Scientist: The target is the DNA repair protein RadC from Actinomycetes: MPRLKHDLPRERLLRLGSAALTDAELVAIQLGTGSSGESVRGLAEHLLTTFGGVAGLARARIDELVRVAGVGPAKASRLVAAFALADRAERPELGAVITGSGDIAALAIASIGREREERVLLIVVDGANRVRASIVVAQGTQSGCSVPVREVLSHVLRHDGAAFALAHNHPSGRIEPSDGDRFVTTRIADAAAEVGLRLLDHVVVSGRRWRSVTASR

The starting minibinder is: HRRSRGRLNEEEFERAYQYELDEFFQRVARVRRAIRALASSAGSSSSSRRAAFRARARSRARRRIRRLRQELQRRLRRLERRYRRGRQ

Here is the predicted structure of the unmutated complex.
Amino acid sequence: MPRLKHDLPRERLLRLGSAALTDAELVAIQLGTGSSGESVRGLAEHLLTTFGGVAGLARARIDELVRVAGVGPAKASRLVAAFALADRAERPELGAVITGSGDIAALAIASIGREREERVLLIVVDGANRVRASIVVAQGTQSGCSVPVREVLSHVLRHDGAAFALAHNHPSGRIEPSDGDRFVTTRIADAAAEVGLRLLDHVVVSGRRWRSVTASR
Amino acid sequence: HRRSRGRLNEEEFERAYQYELDEFFQRVARVRRAIRALASSAGSSSSSRRAAFRARARSRARRRIRRLRQELQRRLRRLERRYRRGRQ
């Protein structure tokens, strides 16, 4: 029995639990094997350095990952799938009750948190704050995510909504709301109130980080 | 094949949907204009009775708009069912 196997990331995981592992060790487990001339741990360190840590690696696309020597479609797919599964594990299901901005953020992170272009997510809830629908209502490079107010309200009305939430992502990584974000949020909240609908919150997401627009007024 | 009584094609559905939304927004606008008119006629007054009157009027308007919204949502559900039947 080789003594070196007791120091392998998979063996350390089984013995010590995931909290004891470094980021590189966790990535190495997902990679499975190294490459010609590079150990699986060395390849993991290279990926973390190349993409700017776990946060950057989580946003990496398959076409970017395969540019790294020793990373083919299989390794790239395993990495992307791992991060996608983690996001979905945190996402409230349809029919869940929204109790705060964290629940809105969890839906947004799973849906749009890793998108490379700005997108606006609409979350429709009923009178008990139970999720009825989750809809991307805008996408592209439009600054401030130009949101057609009447279209947003029409979606809420069509899905039997009594209230709603908004989220958008910043591909840049910034989660601090802009003045444009605050202005659009106020306009939508005012328009919604005019027709008896309530805006619960507007959140900004990037990767797994988020900030409430309404709490940071 | 197609052949359902009450069936809607996509163009018919979109037209009816936009009509219901336009009617709803117009009705809400009428309620809001009426409330603004009441606020203006009493806006220079400081009486607590006039404040209570305005509060009651706003409360009635909110209830009216809520009923209009619920009525719209029932109509939209019916339209959507007719459209989905045509898509079987």

All structures and binding outcomes here are computed, not measured.

What happens with L72→H, Q73→P and E80→K in the binder's second helix? L72 touches target L157, Q73 touches target D160 and hydrogen-bonds to the G161 backbone, and E80 has no steady partner.

Colleague: Predicted binding is far weaker, and the variant has no reliable placement. Proline may disrupt the helix, and histidine may suit L157 poorly, but their effects can't be separated.

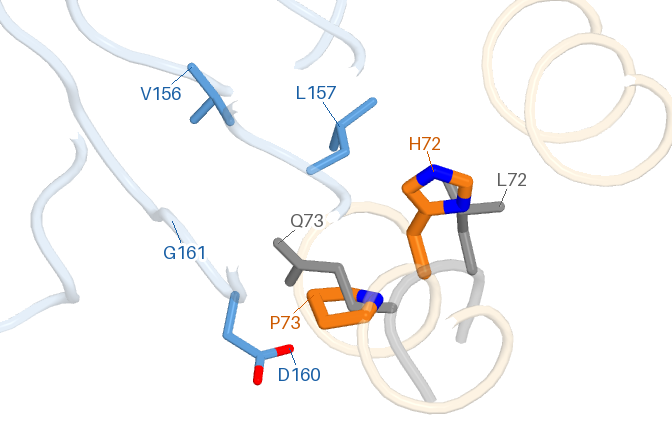
Q73→P and L72→H overlaid on the parent's pose near target V156, L157, D160 and G161, with old side chains gray, new ones orange and target residues blue. Throughout, dashed lines are the polar contacts of just the one model drawn; the description keeps to bonds found in a majority of the models.

Scientist: And Q73→F alone, at that contact with target D160 and G161?

Colleague: It comes out far behind in the prediction, again without a dependable pose. Phenylalanine's side chain cannot hydrogen-bond to the backbone, and this polar loop probably suits glutamine better.

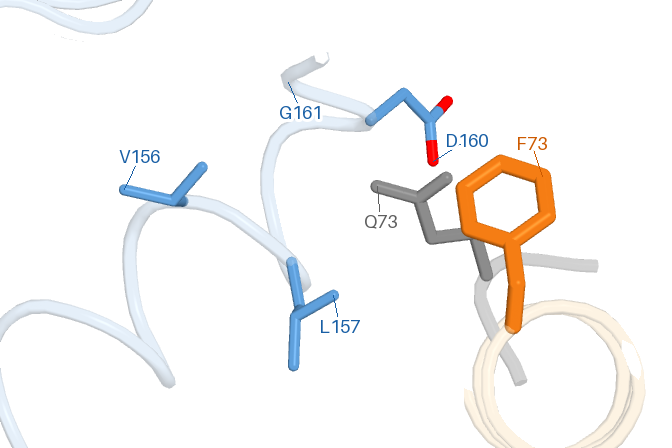
Q73→F near target V156, L157, D160 and G161.

Scientist: What about Y17→L in the first helix? The tyrosine lies against target R158 and hydrogen-bonds to the S154 backbone.

Colleague: Predicted affinity is higher, so this becomes the parent sequence. Leucine gives up the hydrogen bond but keeps the R158 contact, while binder L21 now reaches target S154 and binder L76 reaches R158. The smaller side chain may let both helices settle closer.

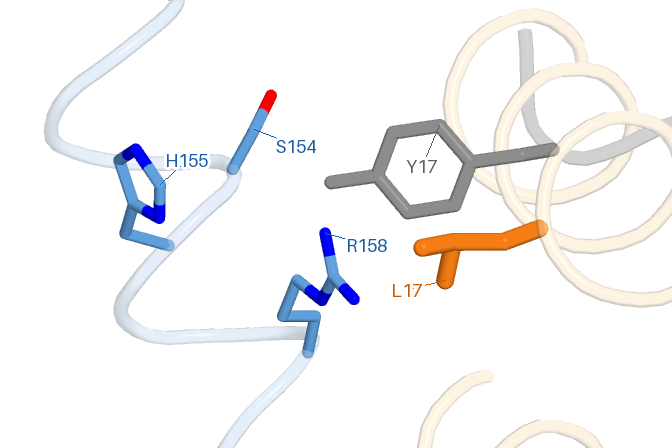
Y17→L near target S154, H155 and R158.

Scientist: Binder R32 rests against target E194 and forms a salt bridge with it. What does R32→Q do?

Colleague: It is predicted to stabilize the complex and is carried forward. Glutamine hydrogen-bonds to E194, binder R69 shifts its hydrogen bond from the backbone of target G196 to that of V195, and binder Q73 gains contact with target L157. That adjusted fit may outweigh the lost salt bridge.

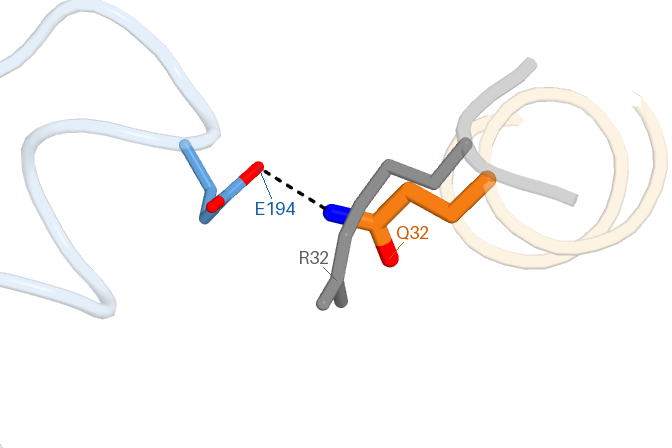
R32→Q beside target E194.

Scientist: And R27→A, where the arginine has no steady contact with the target?

Colleague: Predicted binding is essentially unchanged, and the parent sequence stays. Alanine makes no lasting contact either, which probably explains it.

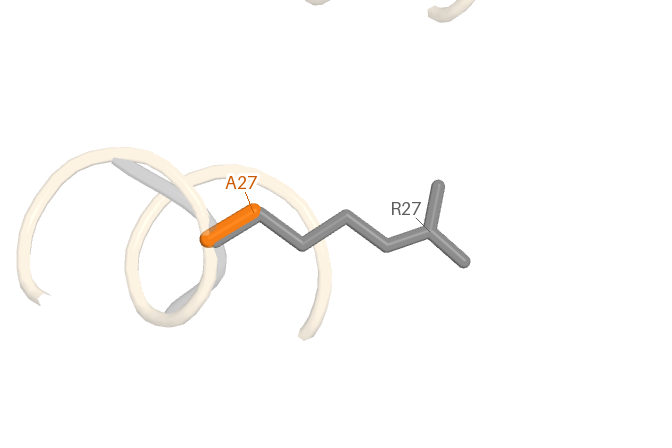
R27→A, with no target residue near enough to draw.

Scientist: Binder R69 touches target L157 and L197 and hydrogen-bonds to the V195 backbone. How does R69→V fare?

Colleague: Predicted affinity is much lower. Valine touches only V195, and binder L21 and Q73 both lose L157. The position seems to need arginine's combination of a long, flexible stem and a hydrogen-bonding tip.

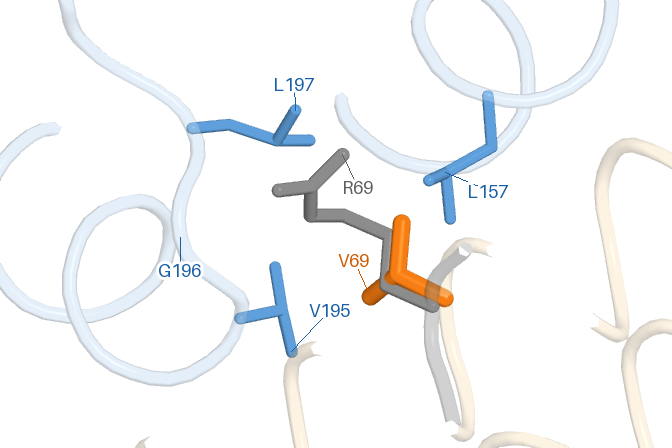
R69→V near target L157, V195, G196 and L197.

Scientist: What about R3→E, in a binder loop with no steady partner at that position?

Colleague: It comes out about level in the prediction and isn't kept. Glutamate finds no partner either, so charge here appears to matter little.

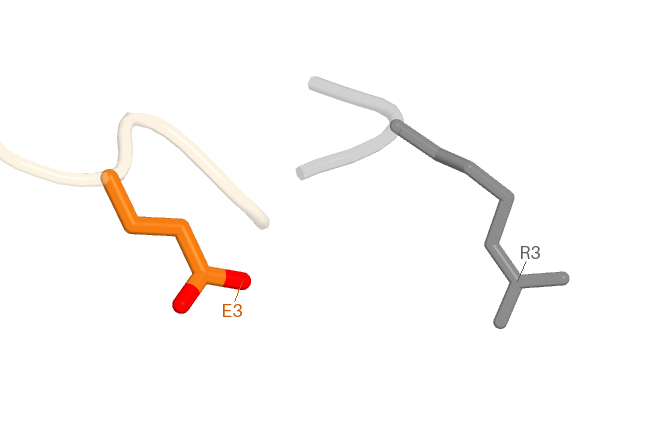
R3→E, with the parent overlaid on the variant's pose and no target residue near enough to draw.

Scientist: Suppose L17→Y, L21→I and E80→D come together. L17 touches target R158, L21 touches target S154 and L157, and E80 has no regular contact.

Colleague: This variant comes out behind in the prediction. Tyrosine contacts R158 and hydrogen-bonds to its backbone, D80 grazes R158, and binder F25 gains target V195, but I21 keeps only L157. Undoing the earlier leucine mutation and losing S154 are plausible costs, though neither is isolated here.

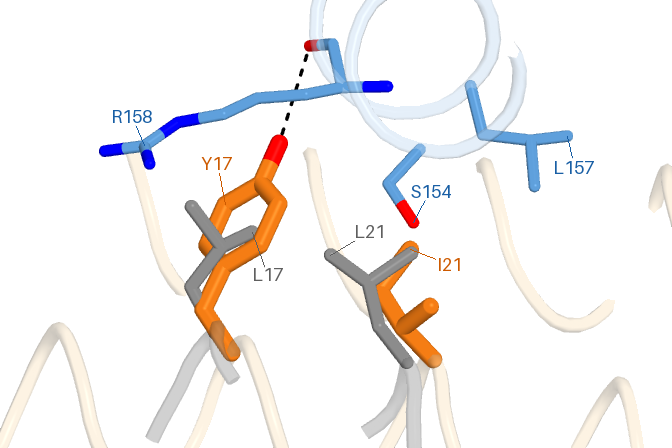
L21→I and L17→Y near target S154, L157 and R158.

Scientist: What does R69→Y do, replacing the arginine that spans target L157, V195 and L197?

Colleague: It is predicted to destabilize the complex greatly, and no trustworthy pose emerges. Tyrosine can hydrogen-bond, but its rigid ring probably cannot follow arginine's path.

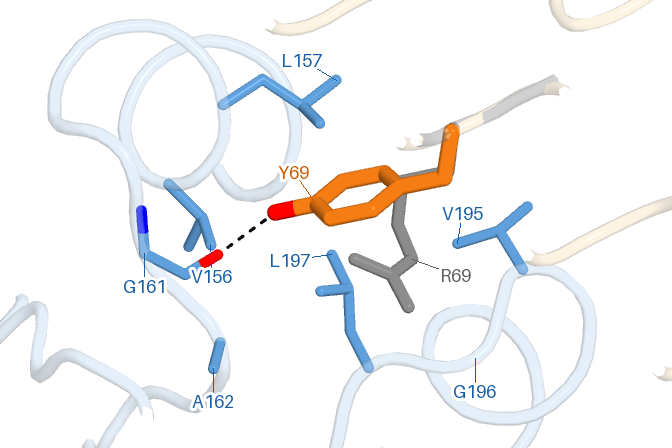
R69→Y near target V156, L157, G161, A162, V195, G196 and L197.

Scientist: And F24→S, I65→S and R77→L? F24 touches target L157 and V195, I65 touches V195, and R77 lies against target D160 in a salt bridge.

Colleague: Predicted binding is far weaker, with the binder's placement uncertain. The serines remove hydrophobic bulk and leucine cannot form a salt bridge, so any of the three could contribute.

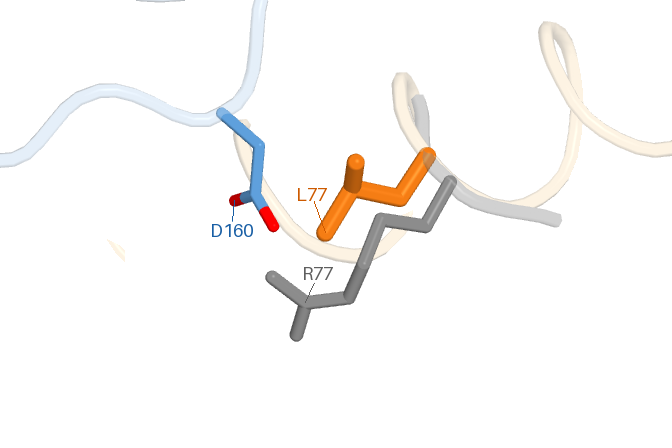
R77→L overlaid on the parent's pose beside target D160.

Scientist: How about L72→D alone, where leucine meets target L157?

Colleague: The variant falls far behind in the prediction. Aspartate only brushes L157, although binder L76 picks up that contact. A short, charged side chain is probably costly against this hydrophobic surface.

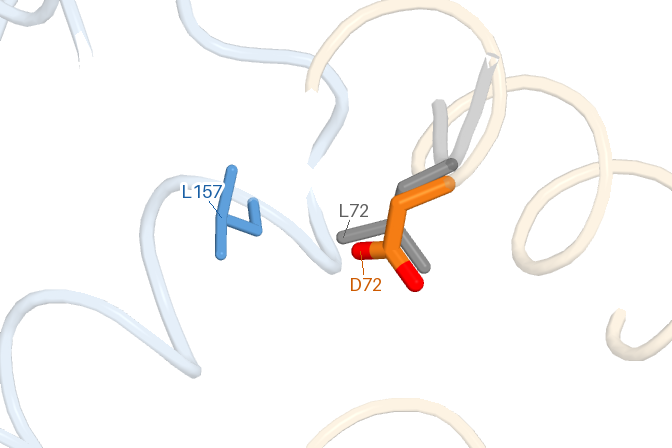
L72→D beside target L157.

Scientist: What of L21→E, V28→L and R69→K? On the target, L21 contacts S154 and L157, V28 contacts V195, and R69 contacts L157, L197 and the V195 backbone.

Colleague: Predicted affinity is much lower. E21 trades leucine's contacts for a salt bridge with target R158, while binder E14 loses its own bridge to R158. L28 still touches V195, and K69 keeps L157 and the hydrogen bond but loses L197. Reduced packing may be responsible, though no single mutation can be blamed.

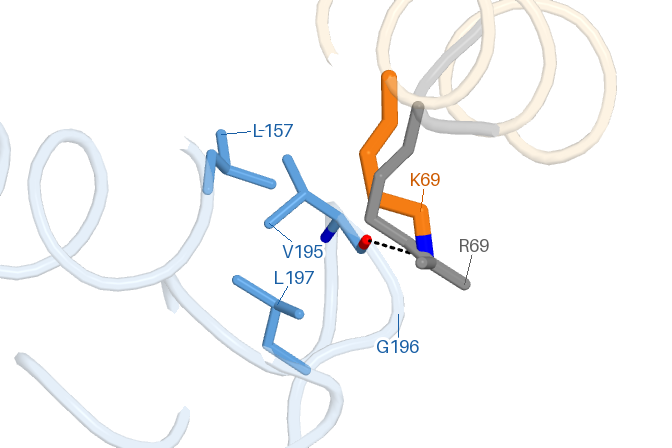
R69→K near target L157, V195, G196 and L197.

Scientist: And F25→M, R77→K and E80→D? F25 sits against target R150, L153 and L157, R77 pairs with target D160, and E80 has no steady partner.

Colleague: Together they are predicted to destabilize the complex severely. Methionine touches target V195 instead, K77 keeps the salt bridge without the packing, and D80 stays unengaged. Binder F24 and R69 lose L157, and R69 also loses its hydrogen bond. Binder L21 and F24 gain L153, and binder Q18 hydrogen-bonds to R150, apparently without compensating. Losing the aromatic ring may shift the interface, but the other mutations could contribute.

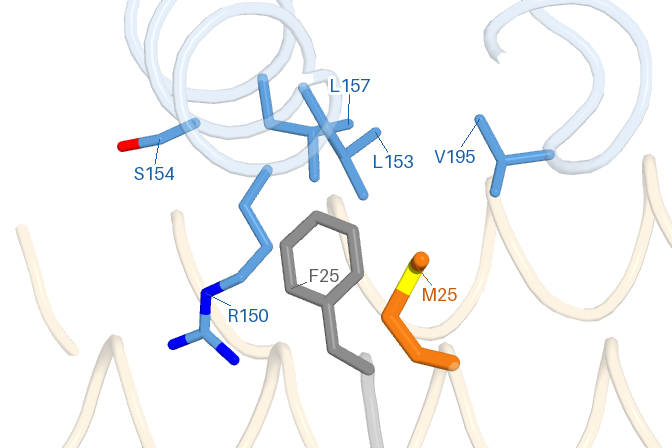
F25→M near target R150, L153, S154, L157 and V195.

Scientist: What happens with R33→A, I65→L and R78→E? I65 touches target V195, and neither arginine has a lasting contact.

Colleague: Predicted binding is stronger, and all three join the parent sequence. L65 touches both E194 and V195 on the target, binder R66 gains target G196, and binder R69 now rests against V195. A33 and E78 remain unengaged. Leucine's shape may fit better, though the surface mutations could also help through charge or helix stability.

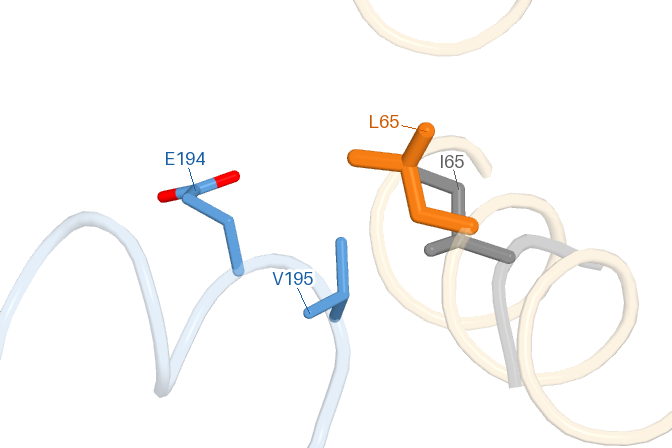
I65→L near target E194 and V195.

Scientist: Binder D22 forms a salt bridge with target R150. What about D22→E?

Colleague: Predicted affinity is about the same, so D22 stays. Glutamate makes the same bridge, suggesting that either length of acidic side chain fits.

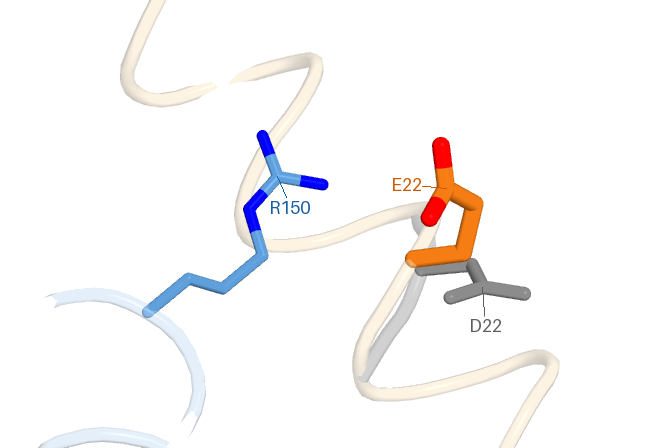
D22→E beside target R150.

Scientist: Which design is best overall?

Colleague: The one carrying Y17→L, R32→Q, R33→A, I65→L and R78→E, which comes out far ahead of the start in the prediction: HRRSRGRLNEEEFERALQYELDEFFQRVARVQAAIRALASSAGSSSSSRRAAFRARARSRARRRLRRLRQELQRRLRELERRYRRGRQ

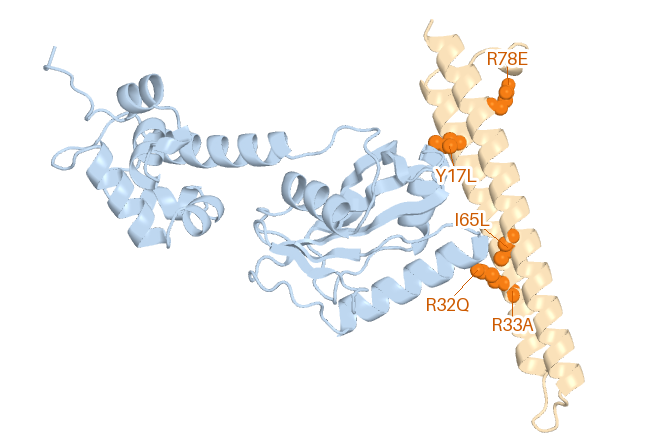
The final complex, with the target pale blue, the binder pale orange and side chains that differ from the start as orange spheres.

Scientist: So what does this target want from a binder?

Colleague: The predictions favor a hydrophobic face covering target L153, L157 and V195, built from binder L21, F24, F25, V28, L65 and L72. Of these, only L72 is mutated alone, so support for the rest comes from contacts and combined mutations. They also favor leucine over tyrosine at binder position 17, against target R158, and glutamine over arginine at 32.

Binder R69 and Q73 combine packing with hydrogen bonds to the target backbone, at V195 and G161 respectively. Around the edge, binder E14, D22, R62 and R77 form modelled salt bridges with target R158, R150, E194 and D160, in that order.

The predictions argue against aspartate at 72, valine or tyrosine at 69, and phenylalanine at 73, and less directly against proline in the second helix or polar replacements in the hydrophobic face. Single mutations away from the interface, at 3 and 27, make little predicted difference.